A proline in a surface loop, flanked by a valine and a pair of glutamines, sat at the heart of this site on 1-acyl-sn-glycerol-3-phosphate acyltransferase from Okeania. More prolines, a leucine and several glutamates lay around it, and the binder was a 126-residue nanobody. All structures and binding effects here came from computation, not measurement.

Target sequence: MARNREPVENLILYRLLKWSVIVPILKFYFRNNVYGTENVPQQGPFVVVSNHASDLDPPIVSVCMKRPVAYMAKEELFEVPILKQIITLYGAYPVKRGSADRSAIRSALNSLEQGWAVGIFLQGTRTSDGKITEPKLGATLIAAKAKVPLLPVSIYGTHAVKRQGLIANSVPITVRIGELIPPPESTKKQELELISQKCADIINKMHDLGR

Starting nanobody: QVQLVESGGGLVQPGGSLRLSCVASGFTFDSYRFLVMGWFRQAPGKEREGLSRILLRGPNATSYSDSVKGRFTISRDNAKNTVYLQMNSLKPEDTAVYYCARSKRFTYFTDEYDYWGQGTQVTVSS

Predicted starting complex, target first:
Amino acid sequence: MARNREPVENLILYRLLKWSVIVPILKFYFRNNVYGTENVPQQGPFVVVSNHASDLDPPIVSVCMKRPVAYMAKEELFEVPILKQIITLYGAYPVKRGSADRSAIRSALNSLEQGWAVGIFLQGTRTSDGKITEPKLGATLIAAKAKVPLLPVSIYGTHAVKRQGLIANSVPITVRIGELIPPPESTKKQELELISQKCADIINKMHDLGR
Amino acid sequence: QVQLVESGGGLVQPGGSLRLSCVASGFTFDSYRFLVMGWFRQAPGKEREGLSRILLRGPNATSYSDSVKGRFTISRDNAKNTVYLQMNSLKPEDTAVYYCARSKRFTYFTDEYDYWGQGTQVTVSS
């Protein structure tokens, strides 16, 4: 059954964790600025497409969207008791390192069908400067199959974060949210490439604005 | 020729409910890949304020302003080429002329809306 939003209990717990832990860290330690939150649908499934420069990006994006965003998470993270509960409540779904792309696509489509926003990094991997030079087709393929719009998001600053275990240096973070992009009308490779490049261009332009 | 016609306004007591309708003609909700219908209101002496918006094609993607979130619900019936605004728990400050409008962008900026309805009066008073 297709739903228009994530489960209510997940939203409640998302808000509790957001305000008790994540917002204080983002506001005071990273001095986070967010632009374009009015562009985010409060209900309805969509694909968040973004650059990626740090393991911190998924929780940052989710908090800035003002609703949970489901991301893939390494299977190993689901073996840590408290962390497992937290990421599961945020809609994370497990993936084995090196697993087939087909399983990951199916999981993302299922989350969208259940009403979640799903987050996908457009280049698939972290980049050292946060810029996208080789956009992949996964996010646009998923959006095409699910017939949902894409929301481009730029994360600036996390490329300068250096971590030593659980401790990360304080760097200003800026998140910019672009306008919704219509889903591709087909899964033809040329159309997916065109839309993926459009997303990359939008994200890179927002990233170039800096802080 | 694109026309939007609102209806369902009127006088209601505080705490009451009204359902506004916006019937579109001159286009169908399916004719564009990306169309948005928004509801706005304007009280005397105030600027026009965006209340809610809905994507007209695909899964329902909706947003609400803080002033109406939880009380108002936007919906659509594409077969009838109509968008609705269900207004519950109405307050005297909800008194205004209510407008529907069309845009190709998911936004509340009024200058991004290319077609507007004539408006329907909603009055909340005891």
């Amino acid at each position: 059954m297709a739903r228009n939003r994530e489960p209510v209990e997940n939203l409640i717990l998302y808000r509790l964790l957001k305000w008790s832990v994540i917002v204080p860290i983002l506001k005071f330690y990273f001095r986070n600025n967010v632009y374009g939150t009015e562009n985010v649908p409060q209900q309805g499934p969509f694909v968040v497409v973004s650059n990626h420069a740090s393991d911190l990006d998924p929780p940052i994006v989710s908090v800035c969207m003002k609703r949970p965003v489901a991301y893939m998470a390494k299977e190993e993270l689901f073996e840590v008791p408290i962390l497992k509960q937290i990421i599961t409540l945020y809609g994370a779904y497990p993936v084995k390192r090196g697993s087939a792309d087909r399983s990951a696509i199916r999981s993302a489509l299922n989350s969208l069908e259940q009403g979640w926003a799903v987050g996908i990094f457009l280049q698939g991997t972290r980049t050292s400067d946060g810029k996208i030079t080789e956009p992949k087709l996964g996010a646009t393929l998923i959006a095409a199959k699910a017939k949902v719009p894409l929301l481009p998001v730029s994360i600036y600053g996390t490329h300068a974060v250096k971590r030593q275990g659980l401790i990360a240096n304080s760097v200003p973070i800026t998140v910019r949210i672009g306008e919704l992009i219509p889903p591709p009308e087909s899964t033809k490779k040329q159309e997916l490439e065109l839309i993926s490049q459009k997303c990359a261009d939008i994200i890179n332009k927002m990233h170039d604005l800096g802080r | 020729q694109v026309q939007l016609v609102e209806s369902g306004g009127g006088l209601v007591q505080p705490g009451g409910s009204l359902r506004l309708s916006c019937v579109a003609s001159g286009f169908t909700f399916d004719s564009y890949r990306f169309l948005v219908m928004g509801w706005f209101r304007q009280a005397p002496g105030k600027e026009r304020e965006g209340l809610s918006r809905i994507l007209l094609r695909g899964p329902n993607a909706t947003s609400y302003s803080d002033s109406v979130k939880g009380r108002f619900t936007i919906s659509r019936d594409n077969a009838k080429n109509t968008v609705y605004l269900q207004m519950n728990s109405l307050k005297p400050e909800d008194t205004a002329v209510y407008y529907c409008a069309r845009s190709k962008r998911f936004t509340y900026f009024t200058d991004e809306y290319d077609y507007w309805g004539q408006g329907t009066q909603v009055t909340v008073s005891s």

Numbering runs sequentially along each chain rather than by an antibody scheme, and residues are the nanobody's unless marked as the target's. In the starting model, A61 and F106 rested against that proline, target P41, while T62, S63 and Y64 hydrogen-bonded to its loop. R33 and R105 formed salt bridges with target E185 and E179, respectively. Each trial was compared with the parent sequence, meaning the best design up to that point.

Trial 1 changed A to V at position 61, in CDR2, and the predicted interaction was greatly reinforced. Alanine had touched only target P41, whereas valine also reached target G44. The two extra methyl groups probably filled space beside the loop, where a glycine leaves room for close approach. V61 was carried forward.

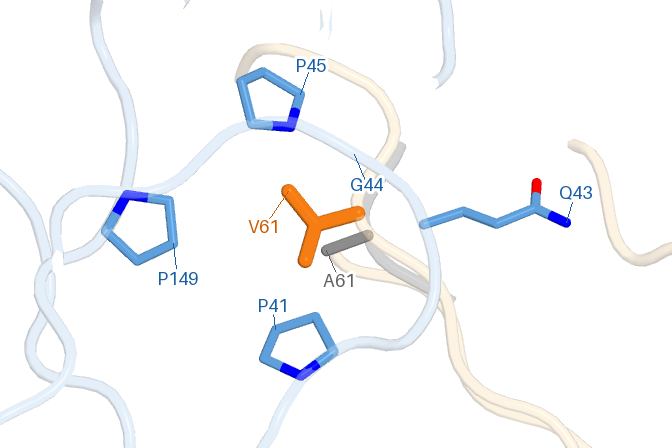
A to V at position 61 beside target P41, G44 and P45, with the old side chain gray, the new one orange and target residues blue. The close-ups each come from a single predicted structure, whose polar contacts are dashed; the discussion ignores those that don't recur across predictions.

Carrying R to Y at position 105, in CDR3, the modelled complex of trial 2 appeared far less stable than that of the parent sequence. Arginine had paired with target E179, and the variant had no reliable binding pose. Tyrosine cannot supply a positive charge, which was the likely problem.

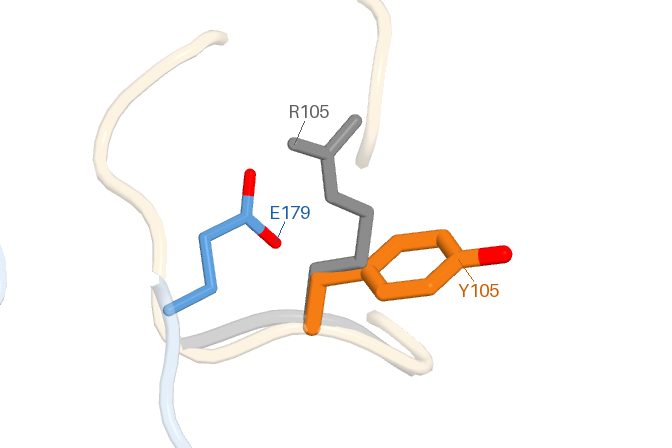
R to Y at position 105 near target E179, with the variant laid onto the earlier design's pose.

In trial 3, G to A at position 58, in CDR2, was predicted to reduce affinity. Both residues only grazed target K147, so the contacts did not explain the drop. The loop may have needed a backbone shape that glycine adopts more easily.

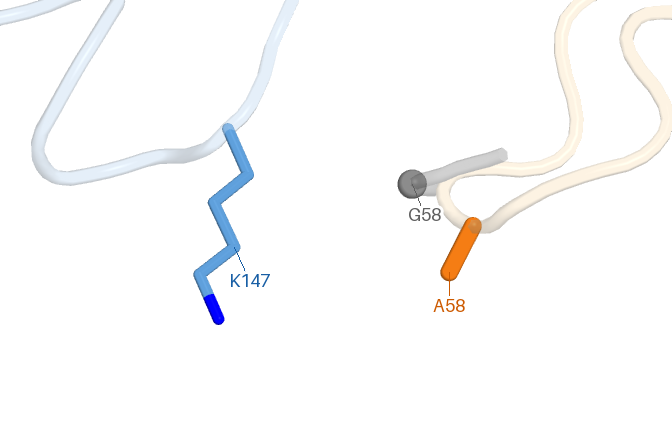
G to A at position 58 near target K147.

Trial 4 combined V to Q at position 61 with F to M at position 106, and the computed verdict was strongly destabilizing. V61 had lain against target P41 and G44, and F106 against target P41 and L180, but the variant could not be placed with confidence. Either a polar amide on this nonpolar patch or the loss of the ring could have been responsible.

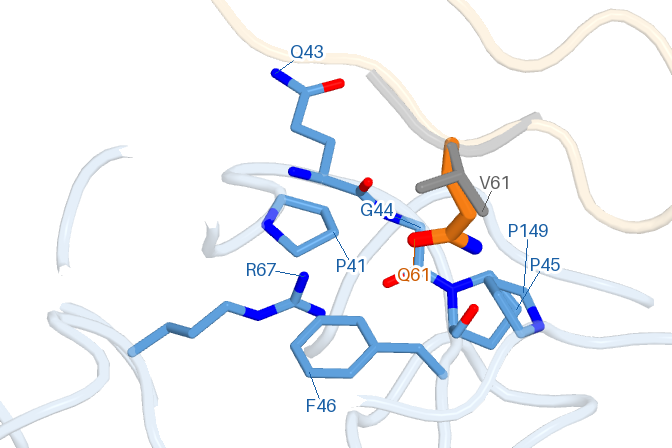
V to Q at position 61 among target P41, G44, P45 and P149.

With L to F at position 55 and P to I at position 59 in place, trial 5 was predicted to engage the target far worse than the parent sequence. In CDR2, L55 had met target P149, and P59 had met target P45 and V148. No dependable pose emerged. Added bulk or lost loop rigidity may have mattered, though the pair did not separate them.

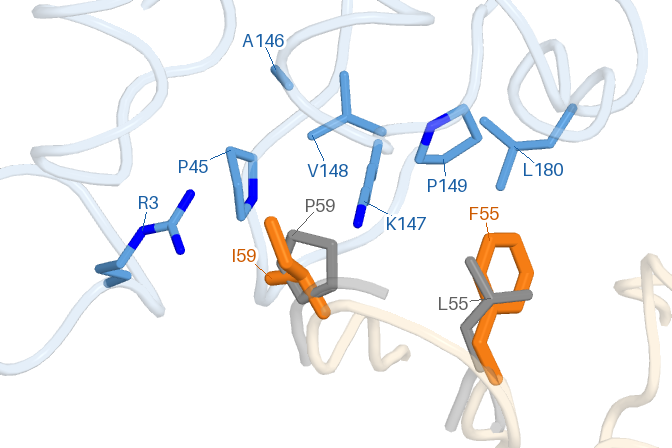
L to F at position 55 and P to I at position 59 near target P45, V148 and P149.

Trial 6 changed T to P at position 62, which severely undermined the modelled interaction. The T62 backbone had hydrogen-bonded to the backbone of target Q42 and Q43, and the variant's placement was uncertain. Proline lacks an amide hydrogen and restricts the chain, so it probably disrupted that pairing.

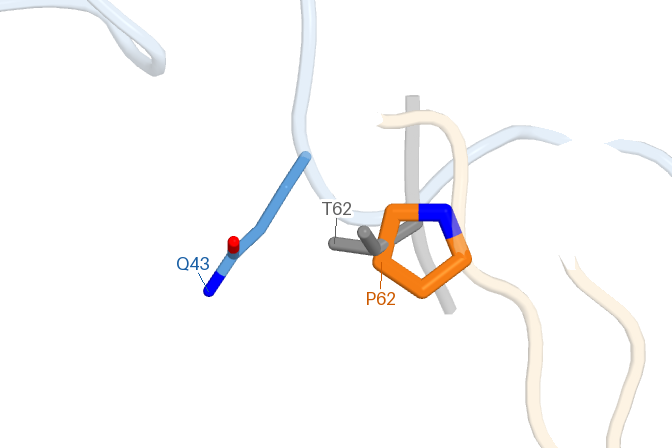
T to P at position 62 beside target Q43.

With F to E at position 106, in CDR3, the complex in trial 7 was computed to be far less stable. The ring had covered target P41 and L180, and no trustworthy pose was found with glutamate. Burying a carboxylate against those nonpolar side chains would presumably cost hydration without offering a compensating partner.

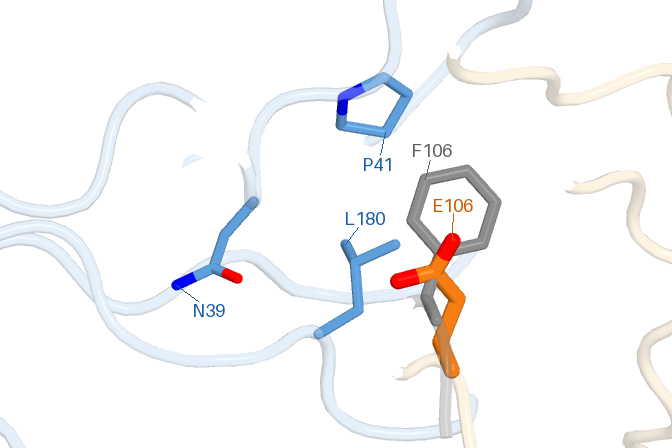
F to E at position 106 near target N39, P41 and L180.

In trial 8, Y to P at position 108, in CDR3, was predicted to enhance affinity. Tyrosine had made no lasting contact, while proline settled against target E38. F109 also gained contact with that glutamate, and S63 with target Q42. Proline may have held the loop in a shape that suited this edge of the site. P108 joined V61 in the parent sequence.

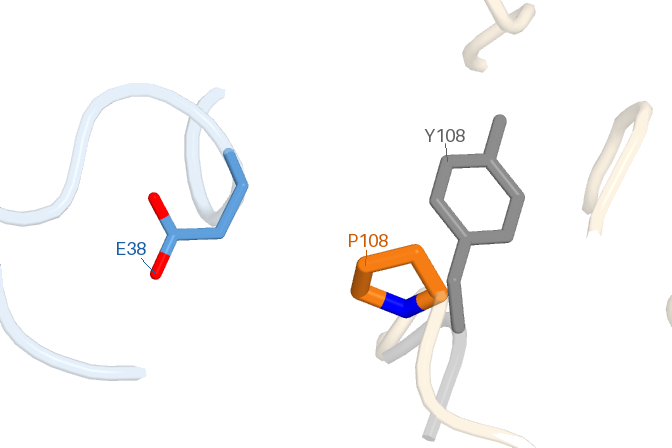
Y to P at position 108 beside target E38.

Trial 9 changed R to S at position 105, and the prediction came out strongly destabilizing. Serine merely brushed target E179 where arginine had made a salt bridge. P59 also lost target V148, and S63 lost its hydrogen bond to the target V40 backbone, suggesting that the charge pair helped seat distant parts of the interface.

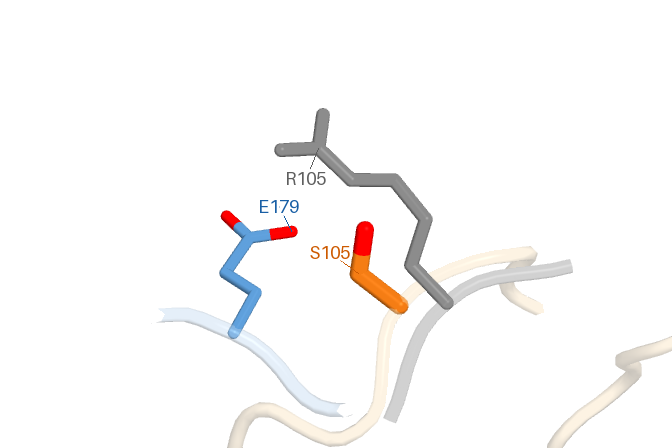
R to S at position 105 near target E179.

With L to V at position 56, in CDR2, trial 10 was expected to engage the target about as well as the parent sequence. Neither side chain made a consistent contact, which fitted the neutral result. L56 stayed.

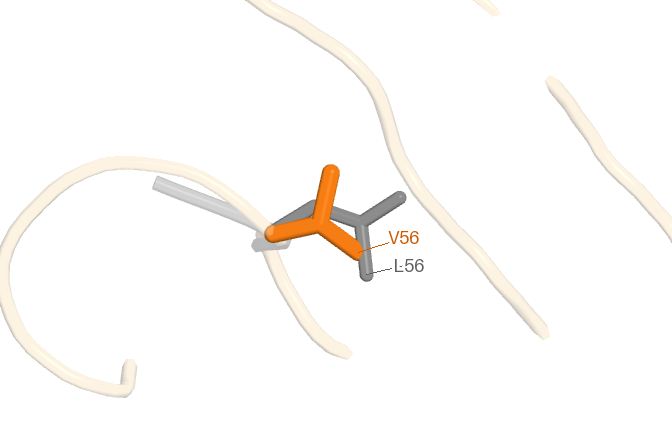
L to V at position 56, with no target residue close enough to be drawn.

Trial 11 paired N to G at position 60 with R to A at position 105, and the predicted interaction was badly weakened. N60 had only skimmed target N4, Q43, G44 and P45, while R105 had held target E179. Neither replacement kept a steady contact, and the nanobody shifted, separating P59 from target V148 and breaking the S63 hydrogen bonds to target V40 and Q42. The other position 105 variants made the missing arginine the main suspect, although glycine may have contributed.

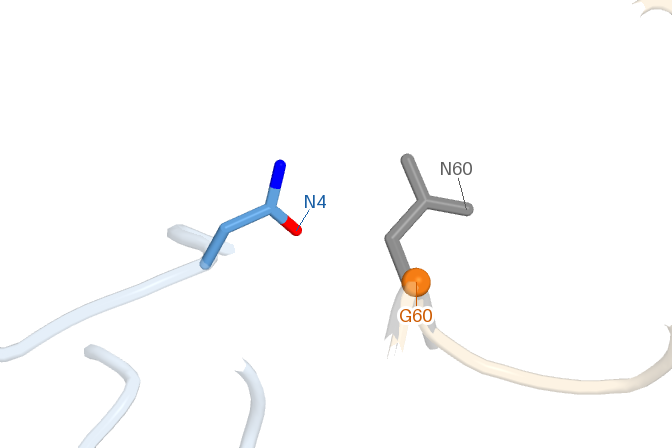
N to G at position 60 near target N4.

Carrying F to V at position 106, the modelled complex of trial 12 appeared much less stable. It had no well-defined pose. Valine is nonpolar, but it was probably too short to span target P41 and L180 as phenylalanine had.

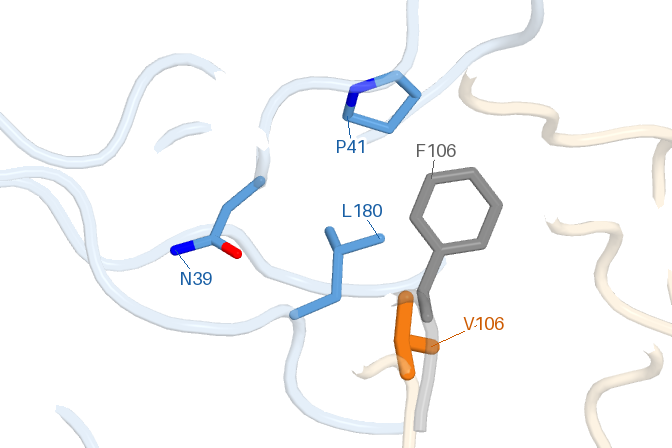
F to V at position 106 near target N39, P41 and L180.

In trial 13, F to L at position 106 was predicted to reduce affinity sharply. Leucine still touched target P41 and L180, and R105 even added packing against target E179, but R53 lost its hydrogen bond to the target E38 backbone. Reaching the same partners was apparently insufficient, and the broad, flat ring seemed to matter.

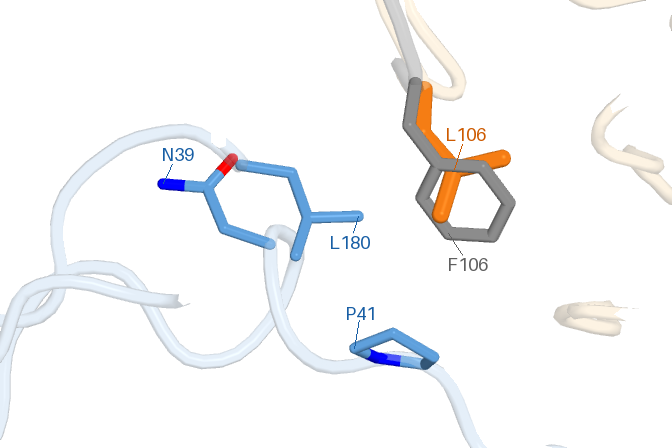
F to L at position 106 near target N39, P41 and L180.

Trial 14 combined N to Y at position 60 with P to N at position 108, and the computed effect was destabilizing. Y60 turned a glancing contact with target N4 into real packing, but both position 108 and F109 lost target E38. The new contact may not have repaid that loss, though neither edit was tested alone.

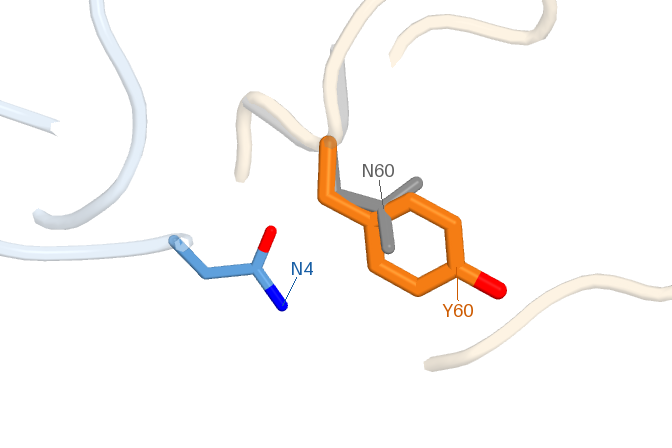
N to Y at position 60 beside target N4.

With F to I at position 34, in CDR1, trial 15 was predicted to engage the target worse than the parent sequence. Both residues lay against target L180 and P182, so the contacts offered no clear explanation. A branched side chain may have covered that surface less fully than a ring.

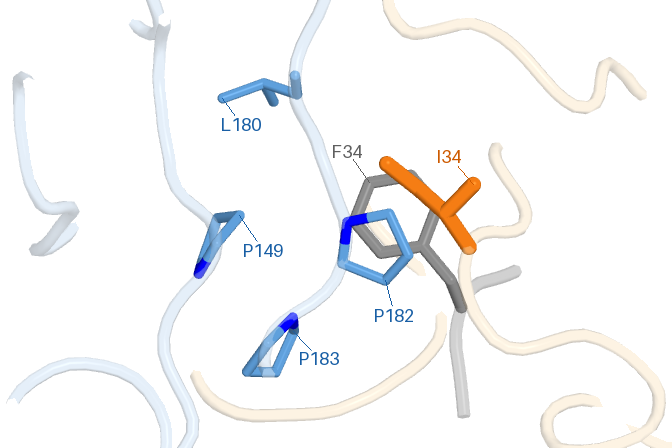
F to I at position 34 near target P149, L180, P182 and P183.

Trial 16 combined V to L at position 61 with F to R at position 109, and the modelled interaction was reinforced. Leucine kept target P41 and G44 and extended to target P45 and P149, while F34 also gained target P149. R109 gave up the phenylalanine's contact with target E38 and found no steady replacement. Fuller nonpolar packing at position 61 was a plausible reason, but neither edit was isolated. Both entered the parent sequence.

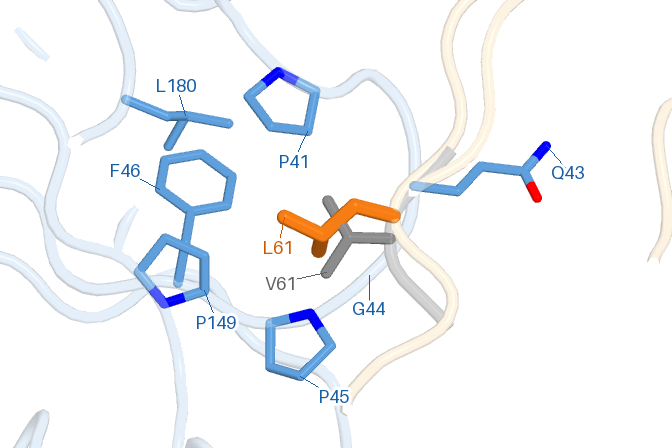
V to L at position 61 among target P41, G44, P45 and P149.

Carrying only L to F at position 55, the complex in trial 17 was computed to be less stable than that of the updated parent sequence. Leucine had rested on target P149, whereas phenylalanine made no persistent contact, and F34 lost that proline too. The larger ring probably did not fit where these side chains converged.

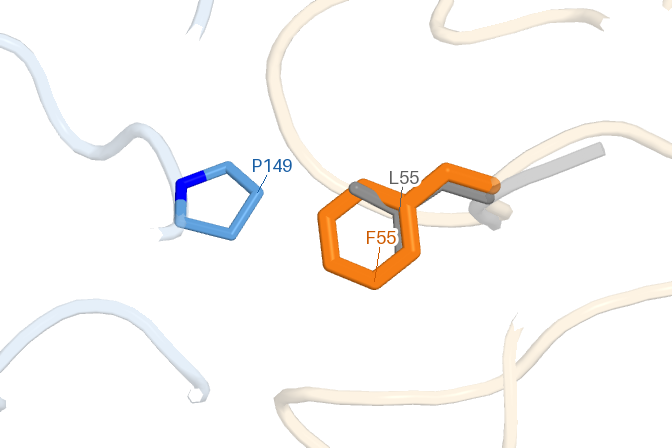
L to F at position 55 near target P149.

The best design in the series was that of trial 16, which differed from the start by A to L at position 61, Y to P at position 108 and F to R at position 109. Its predicted binding ranked far above the start's, and its interface was modelled with confidence.

Final nanobody: QVQLVESGGGLVQPGGSLRLSCVASGFTFDSYRFLVMGWFRQAPGKEREGLSRILLRGPNLTSYSDSVKGRFTISRDNAKNTVYLQMNSLKPEDTAVYYCARSKRFTPRTDEYDYWGQGTQVTVSS

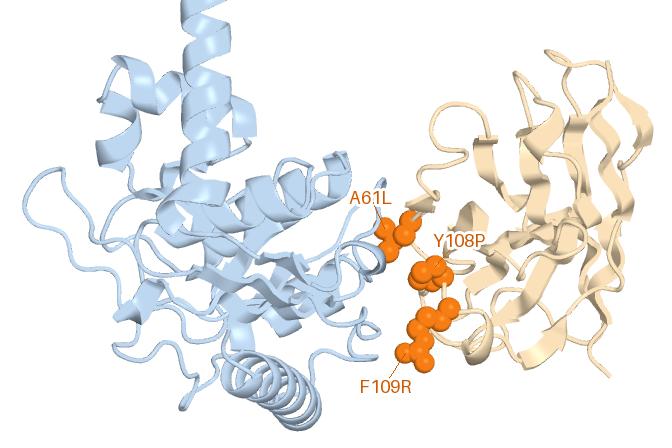
The whole final complex, with the target pale blue, the binder pale orange and the side chains that differ from the start as orange spheres.

For this target, the predictions favored well-fitted nonpolar side chains over the proline-rich surface: L61 across target P41, G44, P45 and P149, phenylalanines at 34 and 106 around target L180, and L55 and P59 beside target P149. They also favored arginine at 105 opposite target E179, proline at 108 against target E38, and glycine at 58. Hydrogen bonds from positions 62 to 64 to the target loop persisted, as did the R33 salt bridge to target E185, although of these only position 62 was probed. The edits to avoid, by the same predictions, were proline at 62, an uncharged residue at 105, phenylalanine at 55, and loss of the ring at 34 or especially 106, even when the replacement was hydrophobic.